Editing a nanobody against the glycerol operon regulatory protein

Target, glycerol operon regulatory protein from Micrococcaceae (possibly a single domain): MTEPRRSSVQSVERALALIEVVASRGGAATLSELSSVTDLPAATVHRLLRTLITSGYLVQMQDRRYGLSDKLVPIGDAAARRNRL

Starting nanobody, numbered sequentially along the chain: QVQLVESGGGVVQAGGSLRLSCAASGSIKNIRIMAWYRQAPGNVRRLVAAINLIINYLNYEDSVRGRFTISRDNAENTVSLQMNSLKPEDTAIYYCNVLRLSASFSDDGNSWGQGTQVTVSS

All structures and outcomes here were predicted rather than measured, and real binding may differ.

1. With L101V+A103T+F105L, the binder was predicted to hold the target less firmly than the starting design, which remained the reference. In CDR3, L101 had rested against target R14, A17 and T38, whereas the shorter valine packed only against target L40. T103 lay against target D39 but lacked alanine's backbone hydrogen bond to R14, and position 105 stayed marginal. New contacts between binder S102 and target Q10 apparently did not cover the losses.

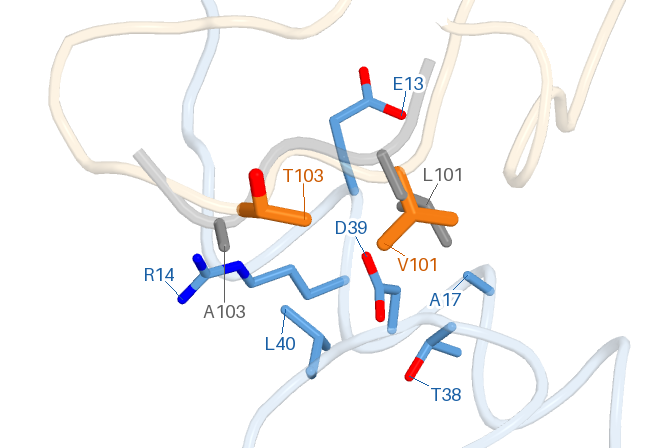
L101V and A103T near target R14, A17, T38, D39 and L40, with old side chains gray, new ones orange and target residues blue. Dashes in these pictures mark polar contacts in a single prediction; the text counts only contacts that most of the models share.

2. Against the target, the N52Y+S102P+D108T form was predicted to perform far worse than the reference. Binder N52, in CDR2, had hydrogen-bonded to target E20, the S102 backbone had bonded to target R14, and D108 had grazed target R6 and S8. The variant could not be placed reliably. Tyrosine may have been too bulky to replace asparagine, though that edit was not tested alone.

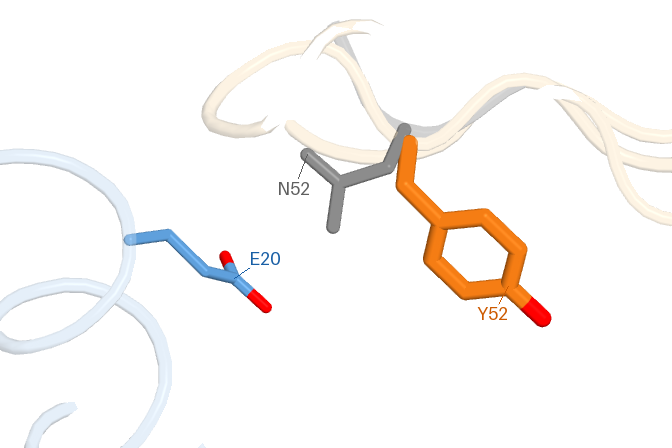
N52Y beside target E20, overlaid on the reference pose.

3. When N52F+S102Y+S104H was introduced into the reference, predicted binding declined sharply. No dependable complex emerged, so the new contacts were unknown. Phenylalanine had no polar group to reproduce N52's hydrogen bond to target E20. Rings also replaced two small serines whose backbones had bonded to target R14 and Q10, possibly crowding CDR3.

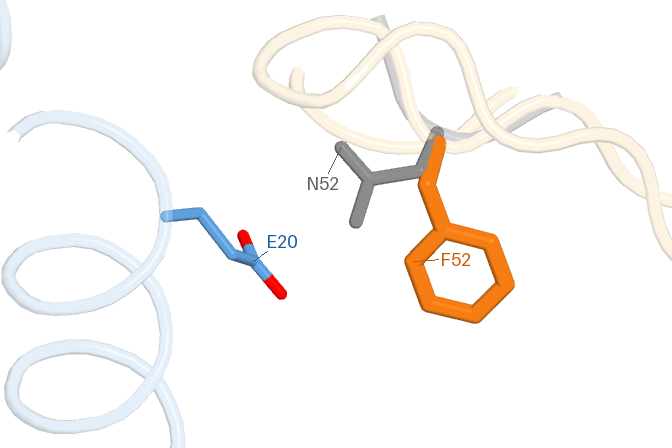
N52F beside target E20, overlaid on the reference pose.

4. The binder with K29S+I55N+L101F was expected to bind far less avidly than the reference. Its position on the target was uncertain. Serine removed the charge behind K29's salt bridge to target D39, and asparagine replaced the nonpolar surface that I55 had laid against target E20. Phenylalanine may also have fitted poorly into leucine's place among target R14, A17 and T38.

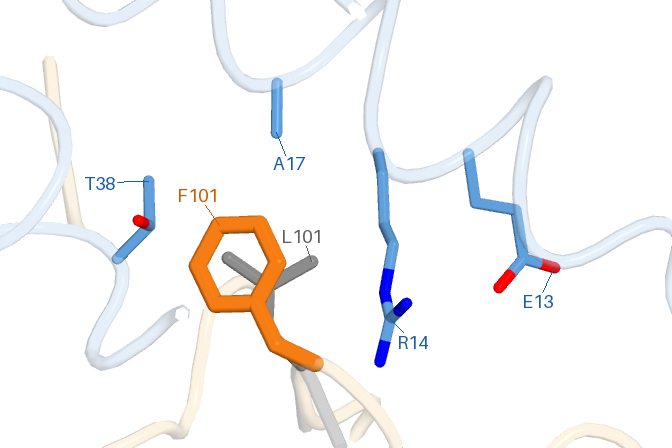
L101F among target E13, R14, A17 and T38.

5. With R32K+F105V+D108F in place, modelled binding fell steeply. Binder R32, in CDR1, had formed salt bridges with target E13 and E20 while lying against A17; binder F105 and D108 had only skimmed the surface. No trustworthy arrangement was found for the variant. Lysine kept the positive charge but lacked arginine's broad guanidinium group, which may have been needed to engage the glutamates.

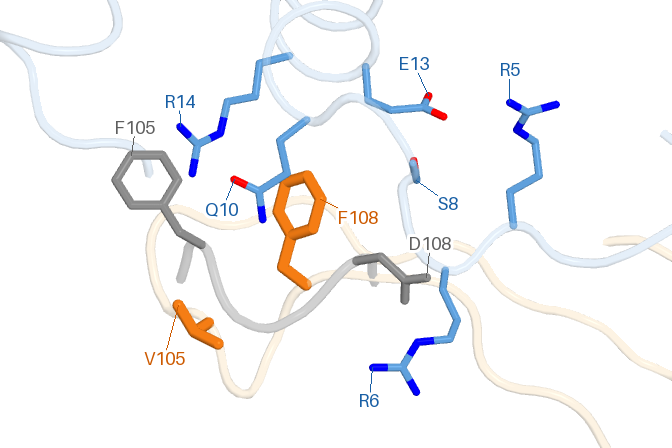
D108F and F105V near target R6, S8, Q10 and R14, overlaid on the reference pose.

6. With N30V+I55F+D107M, the prediction was that the binder might well bind much less avidly. Binder N30 had brushed target V37, T38 and D39, I55 had packed against target E20, and the D107 backbone had bonded to target Q10. The variant offered more hydrophobic surface but settled into no convincing pose, leaving the cause unresolved.

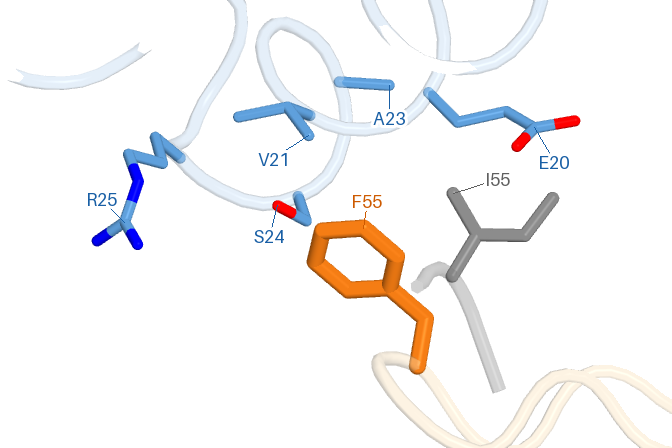
I55F near target E20, V21 and S24, overlaid on the reference pose.

7. With L99R+L101I+F105P, the binder was predicted to hold the target far more firmly, and this variant became the reference. L99 had hardly reached target E13, but arginine formed a salt bridge with it. I101 kept leucine's packing against target A17 and T38 and exchanged R14 for the hydrophobic L40. P105 remained peripheral, and binder K29 lost its salt bridge to target D39. The new charge pair and altered packing plausibly explained the gain, though their shares could not be separated.

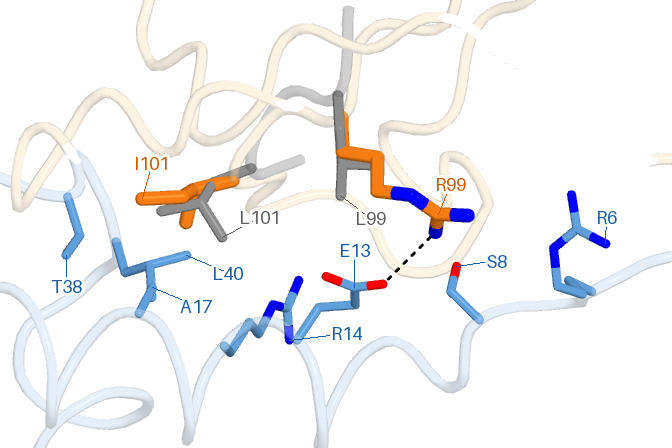
L101I and L99R near target E13, R14, A17, T38 and L40.

8. The I55T+R99H+A103I form performed far worse in the prediction than the new reference. T55 still lay against target E20. H99 packed against and hydrogen-bonded to target E13 but made no salt bridge, as expected of a mostly uncharged side chain. I103 lost the backbone bond to target R14, merely grazing it and P41. Either loss could have mattered.

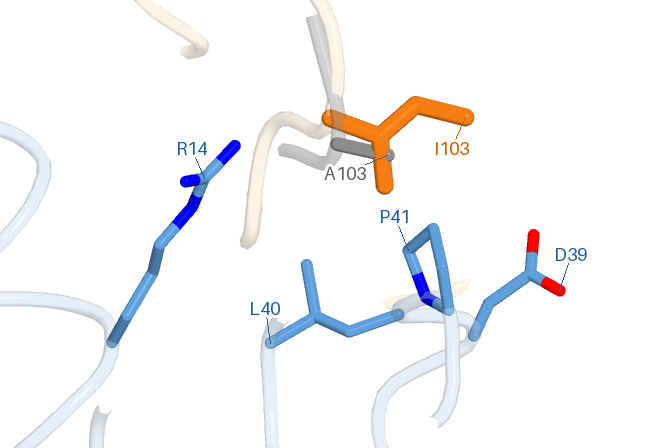
A103I near target R14, D39, L40 and P41.

9. When N30H+Y57P+P105R was introduced, computed binding declined. H30 packed against target D39, which asparagine had only brushed, and binder I55 gained contact with target S24. Position 57 still had no stable partner, while R105, like proline, scarcely met target Q10. These contacts did not explain the decline.

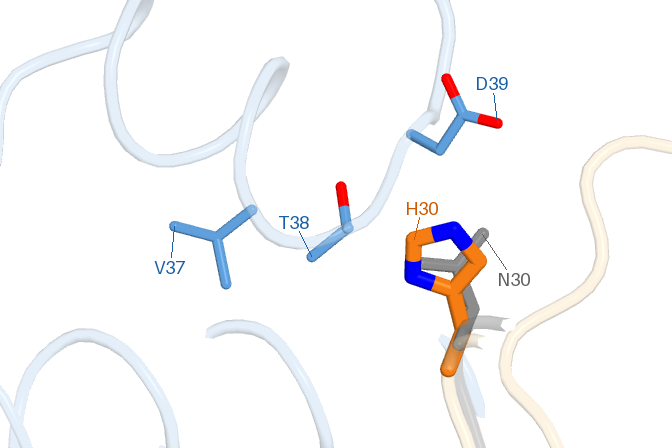
N30H beside target V37, T38 and D39.

10. The binder with N52R+I101L+N110K was expected to bind much less avidly than the reference. R52 turned the hydrogen bond with target E20 into a salt bridge, L101 traded target L40 for E13 and R14, and K110 lost a faint contact with target S8. The whole binder shifted, bringing its K29 and N30 into bonds with target D39 and T38. The added salt bridges may therefore have come at the expense of overall fit.

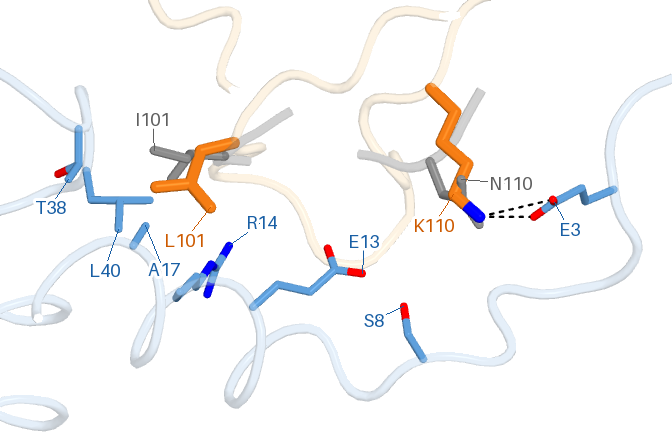
I101L and N110K with target S8, E13, R14, A17, T38 and L40.

11. With R32Y+R99L+P105F in place, predicted binding fell a long way. Y32 still packed against target A17 and hydrogen-bonded to E20, and L99 rested against target E13, but the salt bridges of both arginines were gone. Binder F105 gained packing against target S7, and binder N30 a hydrogen bond to D39. Neutral contacts seemed a poor substitute for positive charge on this acidic surface.

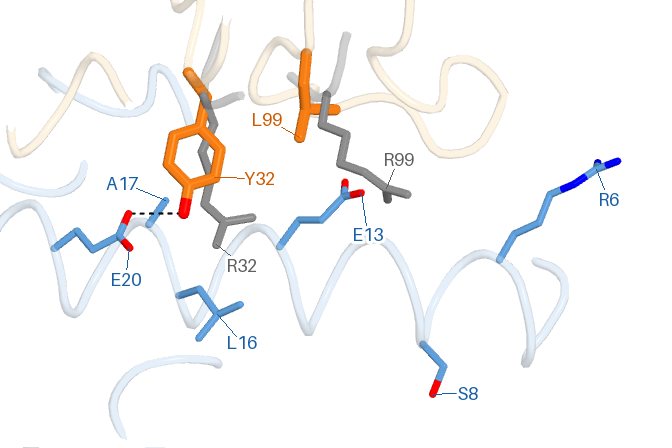
R32Y and R99L near target E13, L16, A17 and E20.

12. With N30H+R32K+A103D, the model suggested that the binder might well bind far less avidly. It gave no reliable picture of the new contacts. Lysine again replaced the arginine that had paired with the target's glutamates. Aspartate put a negative charge where the A103 backbone had bonded to target R14, perhaps too near target D39. Binder N30 had made only glancing contacts.

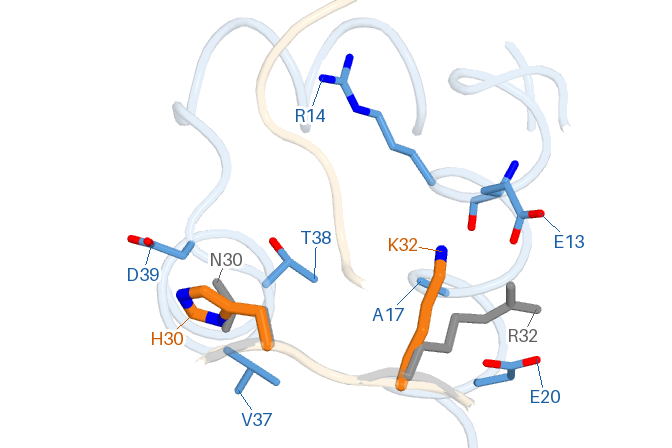
R32K and N30H near target E13, E20, T38 and D39, overlaid on the reference pose.

13. With I54A+S104T+D107V, the binder was predicted to hold the target much less firmly. It could not be positioned with confidence. Alanine removed most of the side chain that had covered target A17, E20 and V21. Binder S104 and D107 had both made backbone hydrogen bonds to target Q10, and their beta-branched replacements may have favored a different loop shape.

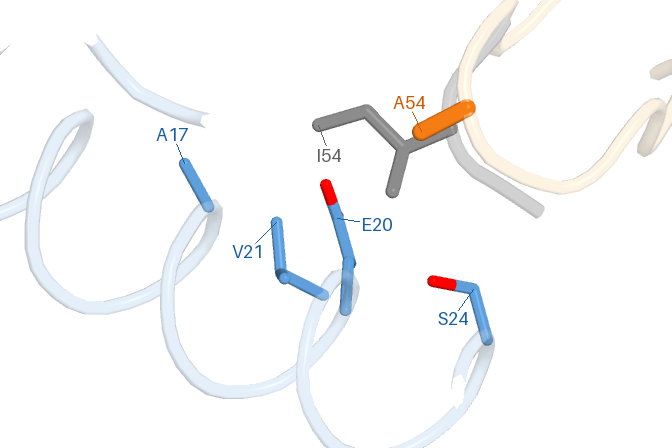
I54A near target A17, E20, V21 and S24, overlaid on the reference pose.

14. Against the target, the N30Y+R99D+D107Q form was computed to perform far worse than the reference. D99 found a salt bridge with target R6 but placed a negative charge beside E13, arginine's former partner. Binder R32 also lost its bridge to E13, I54 left target A17, and Q107 lost the backbone bond to target Q10. Repulsion and these losses probably outweighed the new packing of Y30 against target V37, T38 and D39.

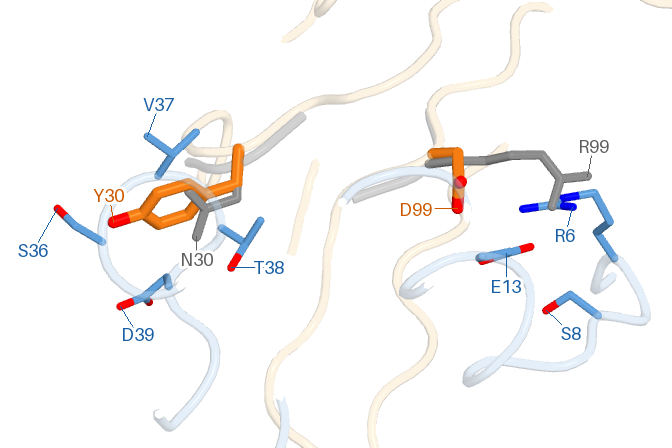
N30Y and R99D with target R6, E13, V37, T38 and D39.

15. When L53V+Y57H+S102P was introduced, predicted binding improved, and all three edits were carried into a new reference. P102 kept serine's backbone hydrogen bond to target R14 and added packing against Q10 and E13. Binder I101 gained contact with R14, while I54 lost target A17. Positions 53 and 57 made no lasting contact before or after, so proline, which may also have stiffened CDR3, was the likeliest contributor. Its presence in variant 2 suggested that the accompanying edits or the different background had caused that decline.

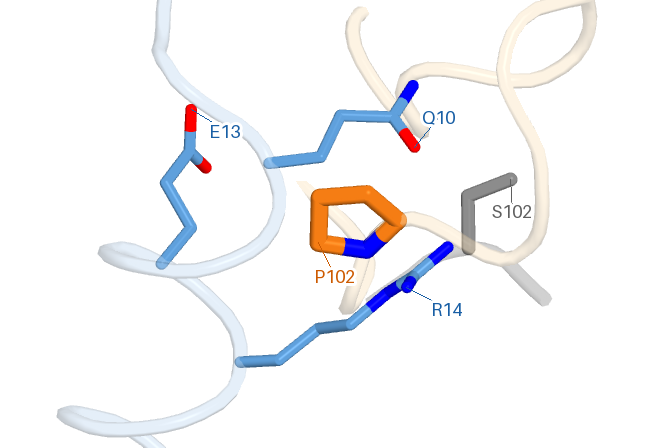
S102P beside target Q10, E13 and R14.

16. The binder with I54M+P102R+D108V was expected to bind far less avidly than this reference. M54 kept contact with target E20 but lost V21, V108 gave up a light touch on target Q10, and binder I101 slipped off target R14. R102 retained the backbone bond and added a salt bridge to target E13 and a hydrogen bond to S8. Those gains apparently could not offset the lost packing or, perhaps, the loss of proline's rigidity.

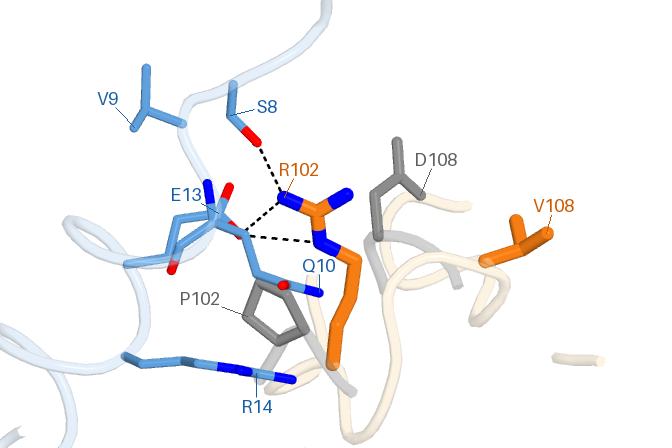
P102R and D108V near target S8, Q10, E13 and R14.

17. With K29H+N30F+S104Y in place, modelled binding fell. In the reference, K29 had regained its salt bridge to target D39, and N30 hydrogen-bonded to the backbone of target T38. H29 had no consistent partner, and F30 offered only packing against target V37, T38 and D39. Y104 preserved the backbone bond to target Q10 and binder D107 added another, but I101 lost target R14. Giving up the polar CDR1 contacts was a plausible cost.

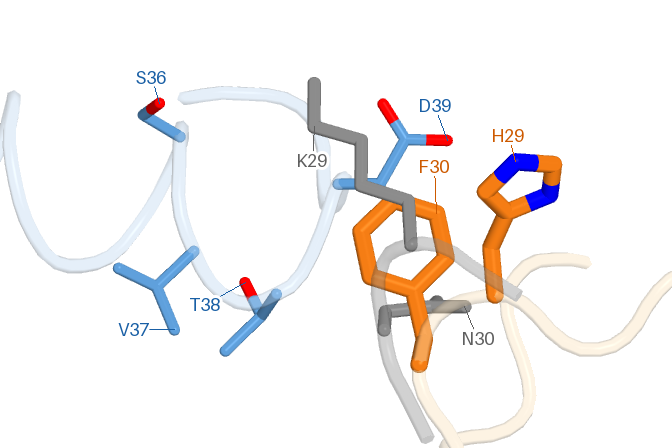
N30F and K29H beside target S36, V37, T38 and D39.

18. With N52H+I54Y+P102R, the binder appeared in the prediction to bind much less avidly. H52 lost the hydrogen bond to target E20, and binder R32 lost its salt bridge there. Y54 extended its packing to target V37, R102 bonded to target S8, and binder Y37 and R99 met target P4, while I101 again left target R14. The scattered new contacts seemed unable to replace the polar grip on E20.

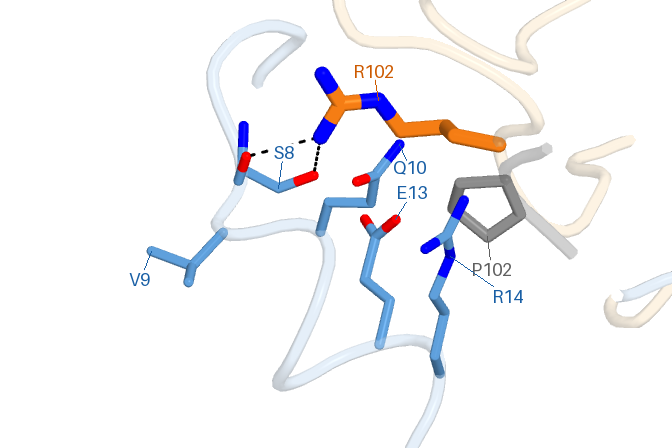
P102R near target S8, V9, Q10, E13 and R14.

The best design overall was variant 15, which carried L53V+Y57H+L99R+L101I+S102P+F105P. It was predicted to bind far better than the starting nanobody, with moderate confidence in the modelled interface.

Final sequence: QVQLVESGGGVVQAGGSLRLSCAASGSIKNIRIMAWYRQAPGNVRRLVAAINVIINHLNYEDSVRGRFTISRDNAENTVSLQMNSLKPEDTAIYYCNVRRIPASPSDDGNSWGQGTQVTVSS

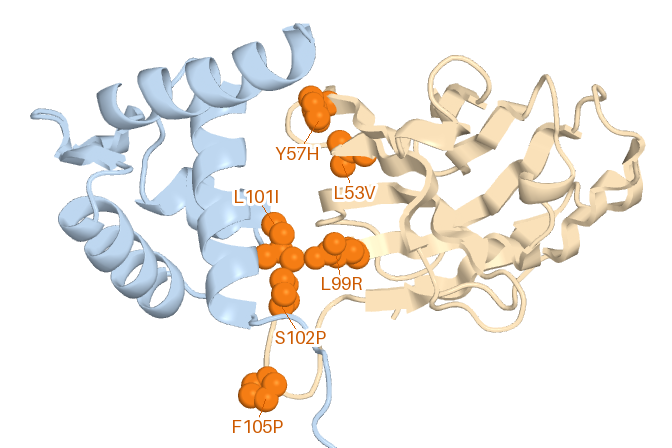
The final complex, with the target pale blue, the binder pale orange and side chains that differ from the start as orange spheres.

The predictions favored a binder that matched the acidic face of a target helix, with arginine at binder position 99 for target E13, arginine at 32 for E20, and a compact asparagine at 52 to hydrogen-bond to E20 as well. Alongside these, they favored medium-sized aliphatic side chains: binder I54 against target E20 and V21, I55 against E20, and I101 against R14, A17 and T38. In CDR3, the small or rigid residues P102, A103 and S104 supplied backbone hydrogen bonds to target R14 and Q10. At the edge, binder K29 and N30 provided polar partners for target D39 and T38.

The predictions disfavored variants that replaced either arginine, put a larger residue at binder position 52, exchanged the isoleucines, or enlarged A103. Because edits always came in groups, each of these preferences remained an inference. Extra contacts, even salt bridges, generally did not pay when they disturbed the pairing with the target's glutamates or the packing around them.